Design review of a minibinder against a Paramecium HIT domain protein

The binder covers a surface of the target, a HIT domain-containing protein from Paramecium, formed by a helix and the exposed edge of a neighbouring beta strand. The starting binder, 69 residues long, sets two helices against this surface and pairs one of its strands with that edge. All structures and binding effects described here are inferred by computation, not observed.

Target sequence: MDYFKFGSLIIPGSLVFWNKQYCYCTIPVVKLLPGHVLLIPKRQSLRLQDLDPAEIFDLGLSVKFLTKSLEKYFDCTSSTVNVSSFSNESDGLNHCFIHIIPRKEGDIKKNDDLYGLLENYPNDFIRQFHNTLGLGNAFSDQMRDTLSQEAKKYKEFLQQCLHEEIKLK

Starting binder sequence: MRIEIDLSNIDELKDLANEVADVYKKLGVIDDDDDVDFEALAIIAAMLQSDPDNVTFTIDNDRKKKKKQ

The predicted pose of the binder on its target:
Amino acid sequence: MDYFKFGSLIIPGSLVFWNKQYCYCTIPVVKLLPGHVLLIPKRQSLRLQDLDPAEIFDLGLSVKFLTKSLEKYFDCTSSTVNVSSFSNESDGLNHCFIHIIPRKEGDIKKNDDLYGLLENYPNDFIRQFHNTLGLGNAFSDQMRDTLSQEAKKYKEFLQQCLHEEIKLK
Amino acid sequence: MRIEIDLSNIDELKDLANEVADVYKKLGVIDDDDDVDFEALAIIAAMLQSDPDNVTFTIDNDRKKKKKQ
Repeated sequence: MDYFKFGSLIIPGSLVFWNKQYCYCTIPVVKLLPGHVLLIPKRQSLRLQDLDPAEIFDLGLSVKFLTKSLEKYFDCTSSTVNVSSFSNESDGLNHCFIHIIPRKEGDIKKNDDLYGLLENYPNDFIRQFHNTLGLGNAFSDQMRDTLSQEAKKYKEFLQQCLHEEIKLK
Repeated sequence: MRIEIDLSNIDELKDLANEVADVYKKLGVIDDDDDVDFEALAIIAAMLQSDPDNVTFTIDNDRKKKKKQ
């Protein structure tokens, strides 16, 4: 059974739809807009710039591919990318990560709200992770199944996108 | 604090992307003989602007859709 570290949290492998040498991408328990995903370095670090060059390169290639692919999936024209880092250790997440959020015209009334939500996101994510996926009941099983079905759809679509890029090579 | 970077205006990141390319070639992360993936390096340059503040930027992968503006 696959599992992935995100700070002190353990992400179930069924939520991970993109798994690279130095990073992975998962469906978040806190979704700010349709298509919102988290790209997470496998090695825990407070700041992105403290990762090795090969790790940062893997993240950059992943951002390029994921934004293009998810924009096609959701019929979007652009993506908001946010790098979330931590200046010092705390009792919080302590694991830098990257938000990828496909954007559409018509979601603009949420721009100022979106940036405020991004600032609070790590604490909101920890709380919701425990409140939804940390329970051993029918509710948490249903939530895990719902998120896993979304991840499966993304994984299948991304495999098609990869196949097309190989053919154009 | 937020820093807004619009990668559709990638010329502003061109010098940083070239610096990252030079470092990555010396470190063997990319091959000296390979075509440089300028978009990926510009994304990396934008991501590395985040010390110590978080960075938010926009990637526009299809310039043809901007014709509505």

Mutations are always in the binder, and each design is built on the running best. Both chains have a K64, K68, L48 and F57, so target residues are labelled as such.

Design 1. P52->G + N61->R + D62->N changes two loops. P52 makes no lasting contact, N61 hydrogen bonds to target T67 and E71, and D62 grazes target T77. The result is predicted to grip the target more firmly than the starting binder, and becomes the running best. R61 keeps the hydrogen bond to target T67, forms a salt bridge with target E71 and pairs its backbone with target T77, against which N62 now rests. A long, positive side chain plausibly suits the glutamate, though the three mutations share the credit.

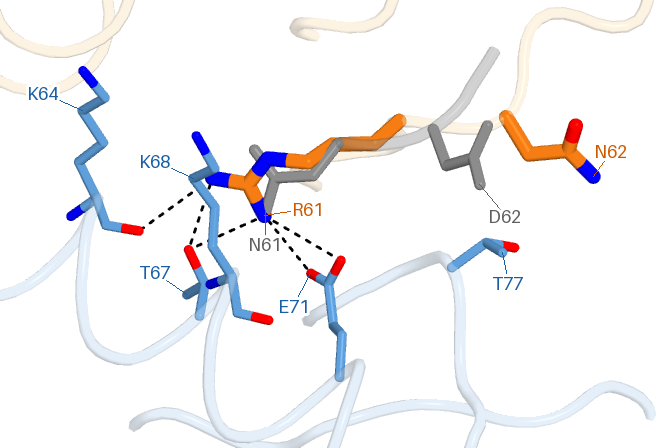
N61->R and D62->N near target T67, E71 and T77, with old side chains gray, new ones orange and target residues blue. Throughout, dashed lines are the polar contacts of just the one model drawn; the text goes by what most predictions agree on, which may be fewer bonds.

Design 2. In Y24->F + D51->G + N54->D, Y24 lies against target P53 and F57 and hydrogen bonds to the proline's backbone, D51 brushes target Q49, and N54 bonds to the backbone of target S85. Predicted binding holds, and the running best stays. F24 keeps the ring contacts without the hydrogen bond, G51 bonds to target Q49 through its backbone, and D54 behaves like the asparagine. The tyrosine hydroxyl seems dispensable.

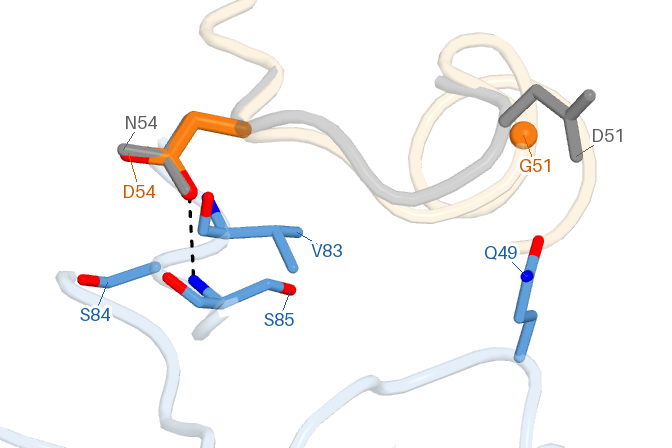
N54->D and D51->G beside target Q49, S84 and S85.

Design 3. D60->Y + K64->S + K68->L replaces a strand aspartate that skims target T77 and S78, and two binder lysines with no regular partner. In silico it looks like a wash, and is not kept. Y60 settles against target S78, while S64 and L68 stay clear of the interface. The added ring contact appears to be worth little here.

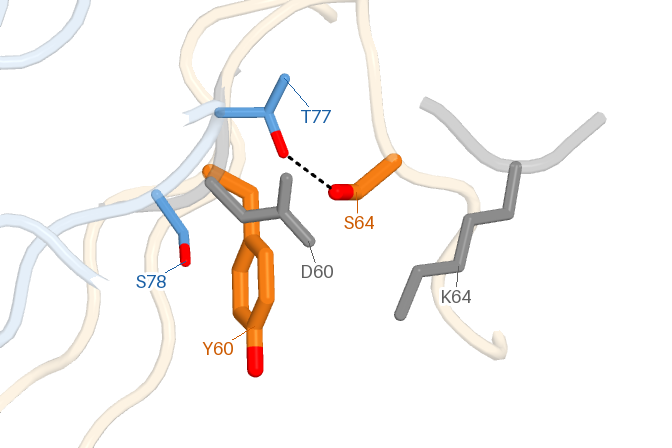
D60->Y and K64->S, with target T77 and S78.

Design 4. E39->D + D60->V + R61->Q shortens the glutamate lying along target K64, replaces the lightly engaged D60, and exchanges the arginine that pairs with target E71. The modelled binder grips less firmly than the running best and is dropped. D39 and V60 touch what their predecessors did. Q61 still bonds to target T67 but loses the salt bridge and the backbone link to target T77, which is the likeliest cause.

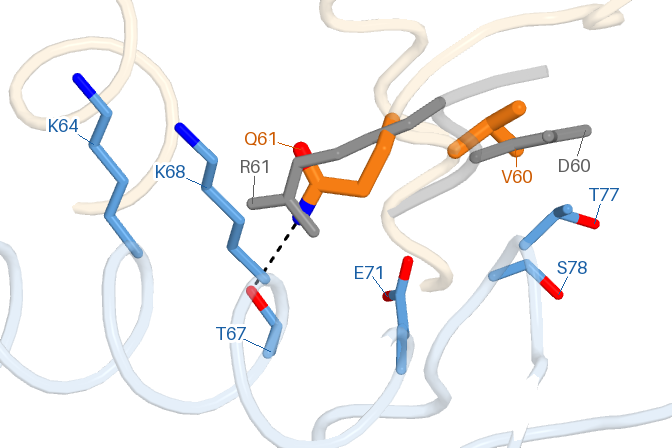
R61->Q and D60->V among target T67, E71, T77 and S78.

Design 5. I5->L + Y24->F + N62->D alters I5, which is off the interface, Y24 on target P53 and F57, and N62 on target T77. Computed binding is about the same, so nothing carries forward. F24 now leans only on target F57, and D62 loosens from target T77. These small losses seem tolerable, which suggests that N62 was not the main gain in design 1.

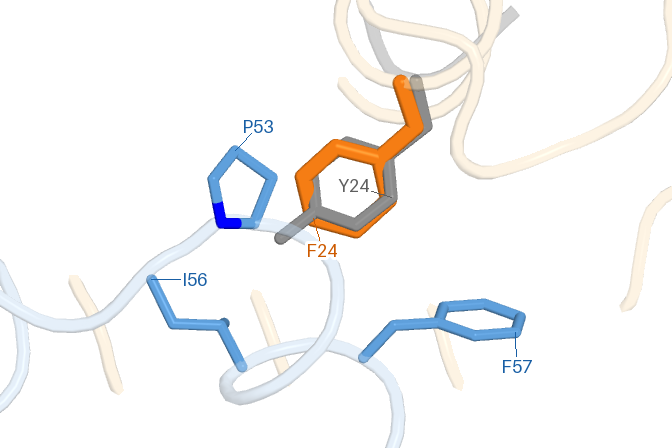
Y24->F beside target P53, I56 and F57.

Design 6. Y24->F + S50->G + D51->G combines the same ring change with glycines at the end of the second helix, where S50 and D51 only brush target Q49. Checked in silico, it looks like an upgrade, and all three mutations enter the running best. F24 lies against target P53 and F57, G50 makes no lasting contact, and G51 remains marginal. The contacts do not explain the gain. Glycines may ease the turn into the strand, and the contrast with design 2 hints that either G50 helps or D54 cancelled a benefit there.

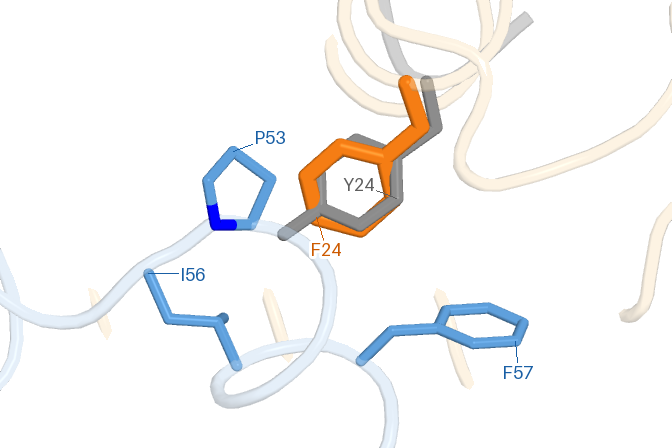
Y24->F with target P53, I56 and F57 around it.

Design 7. L16->V + K64->S + K68->L changes a leucine in the first helix and two lysines in the binder's tail, none in regular contact with the target. The predicted grip is as firm as that of the running best, which stays. The replacements are equally detached, probably explaining the lack of effect.

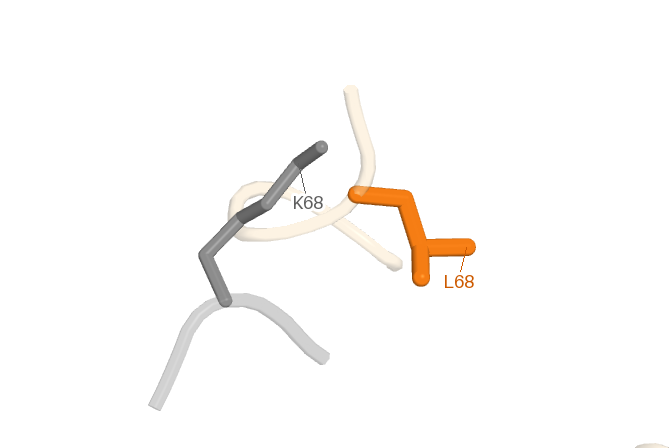
K68->L, with the old binder laid onto the new pose and no target residue close enough to draw.

Design 8. In I43->Y + D60->Y + K64->S, I43 of the second helix sits against target V63 and K64, D60 now rests on target S78, and binder K64 is free. Predicted binding improves, making this the running best. Both tyrosines keep their predecessors' partners, while F24 reaches target I56 and M47 reaches target I98. A broad ring may cover the valine and the lysine's hydrocarbon stem better than isoleucine does. Y43 is the likeliest contributor, since the other two mutations appeared in design 3 without benefit, but it is never tested alone.

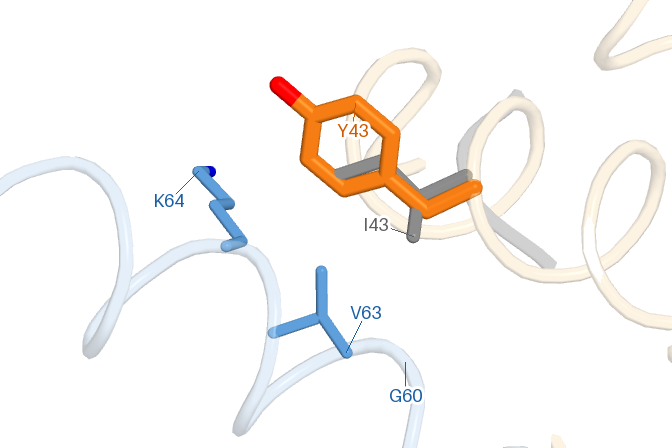
I43->Y against target G60, V63 and K64.

Design 9. R2->E + F24->M + E39->R reverses two charges and replaces a ring. R2 forms a salt bridge with target D112, F24 covers target P53, I56 and F57, and E39 lies along target K64. In silico this looks like a large downgrade, and it is discarded. E2 keeps a contact with target Y115 but loses the bridge, M24 misses target I56, and R39 leaves the interface. Both reversals bring like charges together, a probable cost that cannot be separated from the loss of the ring.

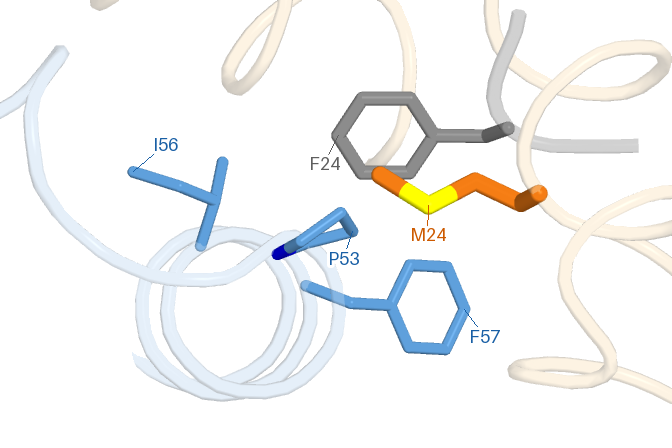
F24->M beside target P53, I56 and F57.

Design 10. Y43->F + D53->S + F57->L affects Y43 on target V63 and K64, D53 at the fringe of target S85, and binder F57, which meets target V81 with both backbone and side chain. The modelled grip matches that of the running best, which is retained. F43 keeps the same partners, S53 stays peripheral, and L57 preserves the backbone pairing but not the side-chain contact. Neither the hydroxyl at 43 nor the ring at 57 appears essential.

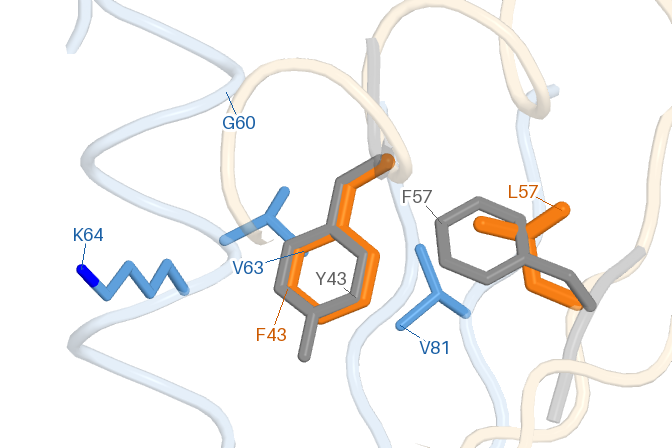
F57->L and Y43->F near target V63, K64 and V81.

Design 11. F24->M + A40->K + N54->T changes the ring over target P53, I56 and F57, the alanine against target L61, and the asparagine bonded to target S85. Predicted binding worsens sharply, and the design is set aside. The model cannot place it reliably, so its contacts are unknown. Lysine may be too large for the alanine's spot and unwelcome near target K64. M24 is also suspect, being shared with design 9.

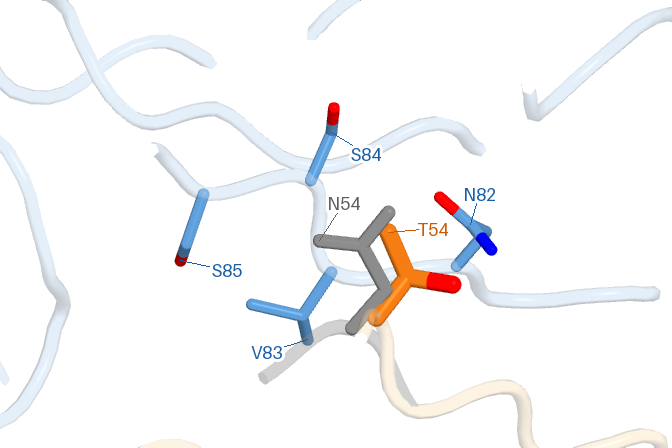
N54->T near target N82, V83, S84 and S85.

Design 12. V29->S + L48->Q + I59->V replaces three hydrophobic residues. V29 touches target P53, A54 and F57, binder L48 touches target Q49, and I59 rests on target T67 while pairing with target S79. It looks like a downgrade in silico and is not kept. S29 retains only target F57, Q48 just grazes target I56, and V59 keeps the backbone pairing but falls short of target T67. Thinner hydrophobic cover at all three sites probably adds up.

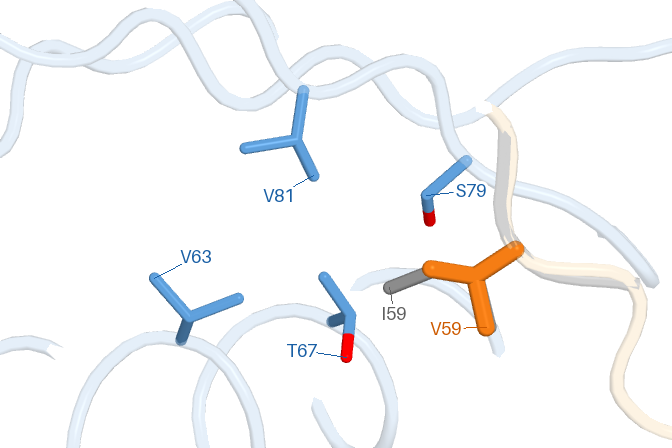
I59->V among target V63, T67, S79 and V81.

Design 13. In D37->A + E39->W + A40->Q, D37 forms a salt bridge with target K64, E39 flanks the same lysine, and A40 touches target L61. The binder is predicted to grip far less firmly than the running best, and is dropped. No dependable bound structure emerges. Removing both acids probably leaves the lysine without a partner, and the larger side chains may crowd the target helix.

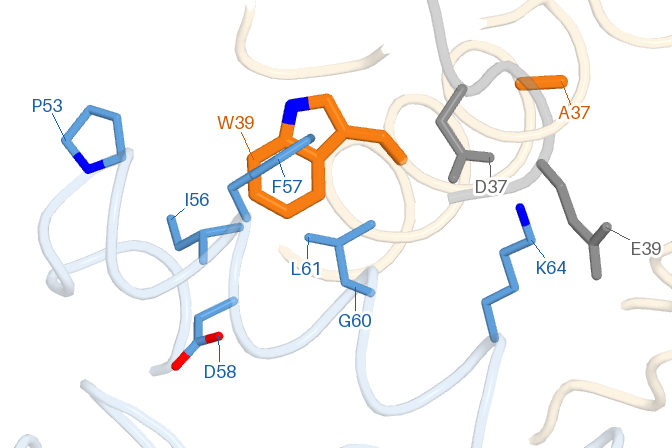
E39->W and D37->A near target G60, L61 and K64, with the variant laid onto the earlier design's pose.

Design 14. M47->L + F57->W + N62->Y changes the methionine nestled among target L48, L59, V83 and I98, binder F57 on target V81, and N62 at the edge of target T77. Computed binding falls steeply, and the running best stands. With the binder's placement uncertain, the cause is a guess. Branched leucine may not reach where flexible methionine does, or tryptophan may be too bulky at a position that tolerated leucine.

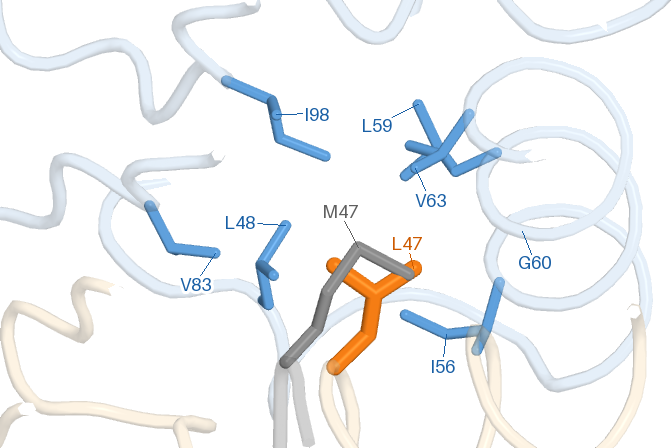
M47->L among target L48, L59, V83 and I98.

Design 15. T56->L + I59->S + R61->K runs along the pairing strand and the loop after it. T56 hydrogen bonds to target N82, I59 rests on target T67, and R61 links target T67, E71 and T77. In silico it looks like a severe downgrade, and it is discarded. L56 touches target T80, N82 and Y115 but loses the hydrogen bond, S59 keeps only its backbone pairing, and K61 merely brushes the arginine's partners. Positive charge alone may not replace arginine's broad hydrogen-bonding tip, although the strand losses could matter as much.

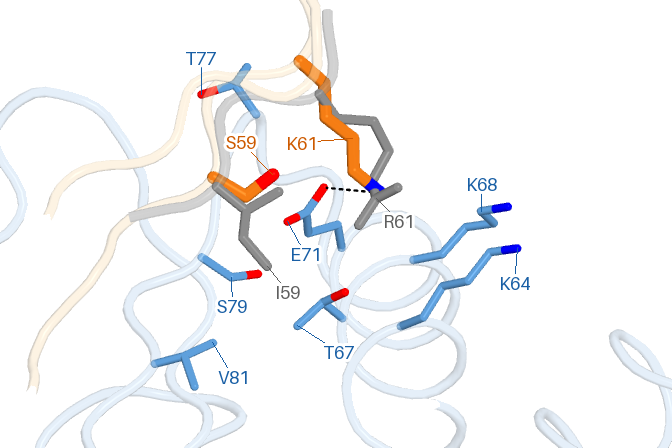
R61->K and I59->S near target T67, E71, T77 and S79.

Design 16. E39->D + M47->N + I59->T alters E39 beside target K64, M47 in its hydrophobic pocket, and I59 against target T67. The predicted grip is much weaker than that of the running best, and none of these is kept. The model finds no trustworthy binding arrangement. Burying a polar amide among hydrocarbon side chains is a likely cost, and threonine offers less hydrophobic surface than isoleucine.

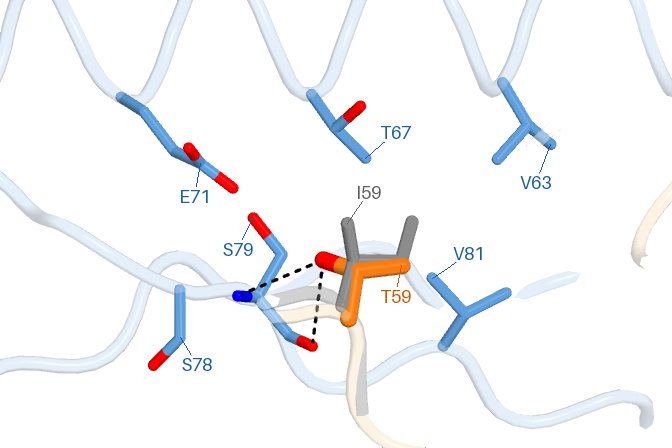
I59->T near target V63, T67, S79 and V81.

The best overall is design 8, which has a confidently modelled interface and is predicted to bind far better than the start. It carries Y24->F + I43->Y + S50->G + D51->G + P52->G + D60->Y + N61->R + D62->N + K64->S.

Final binder sequence: MRIEIDLSNIDELKDLANEVADVFKKLGVIDDDDDVDFEALAYIAAMLQGGGDNVTFTIYRNRSKKKKQ

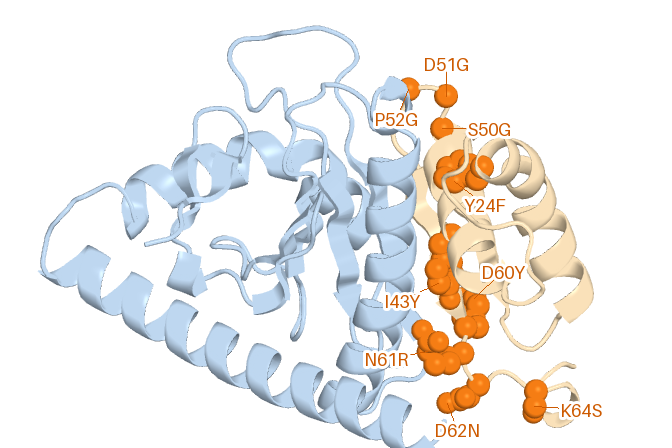
The whole final complex, with the target pale blue, the binder pale orange and side chains that differ from the start as orange spheres.

For this target, the predictions favor a hydrophobic centre with matched charges around it, though every position was tested alongside others. The centre takes an aromatic ring at binder 24 and valine at 29 over target P53 and F57, a small residue at 40, an aromatic ring at 43 over target V63 and K64, and methionine at 47 reaching toward target L59, V83 and I98. Binder I44, never varied, covers target I56, F57 and G60. The strand pairs through binder 55, 57 and 59 with target V83, V81 and S79, and fares best with threonine at 56 and isoleucine at 59, after a glycine-rich turn.

Around the edge, the predictions favor arginine at binder 61 for target E71, arginine at 2 for target D112, and acids at 37 and 39 for target K64. They argue against reversing those charges, trading R61 for glutamine or lysine, enlarging A40, or putting smaller or polar side chains at 29, 47 and 59. The binder's tail lysines appear to matter little.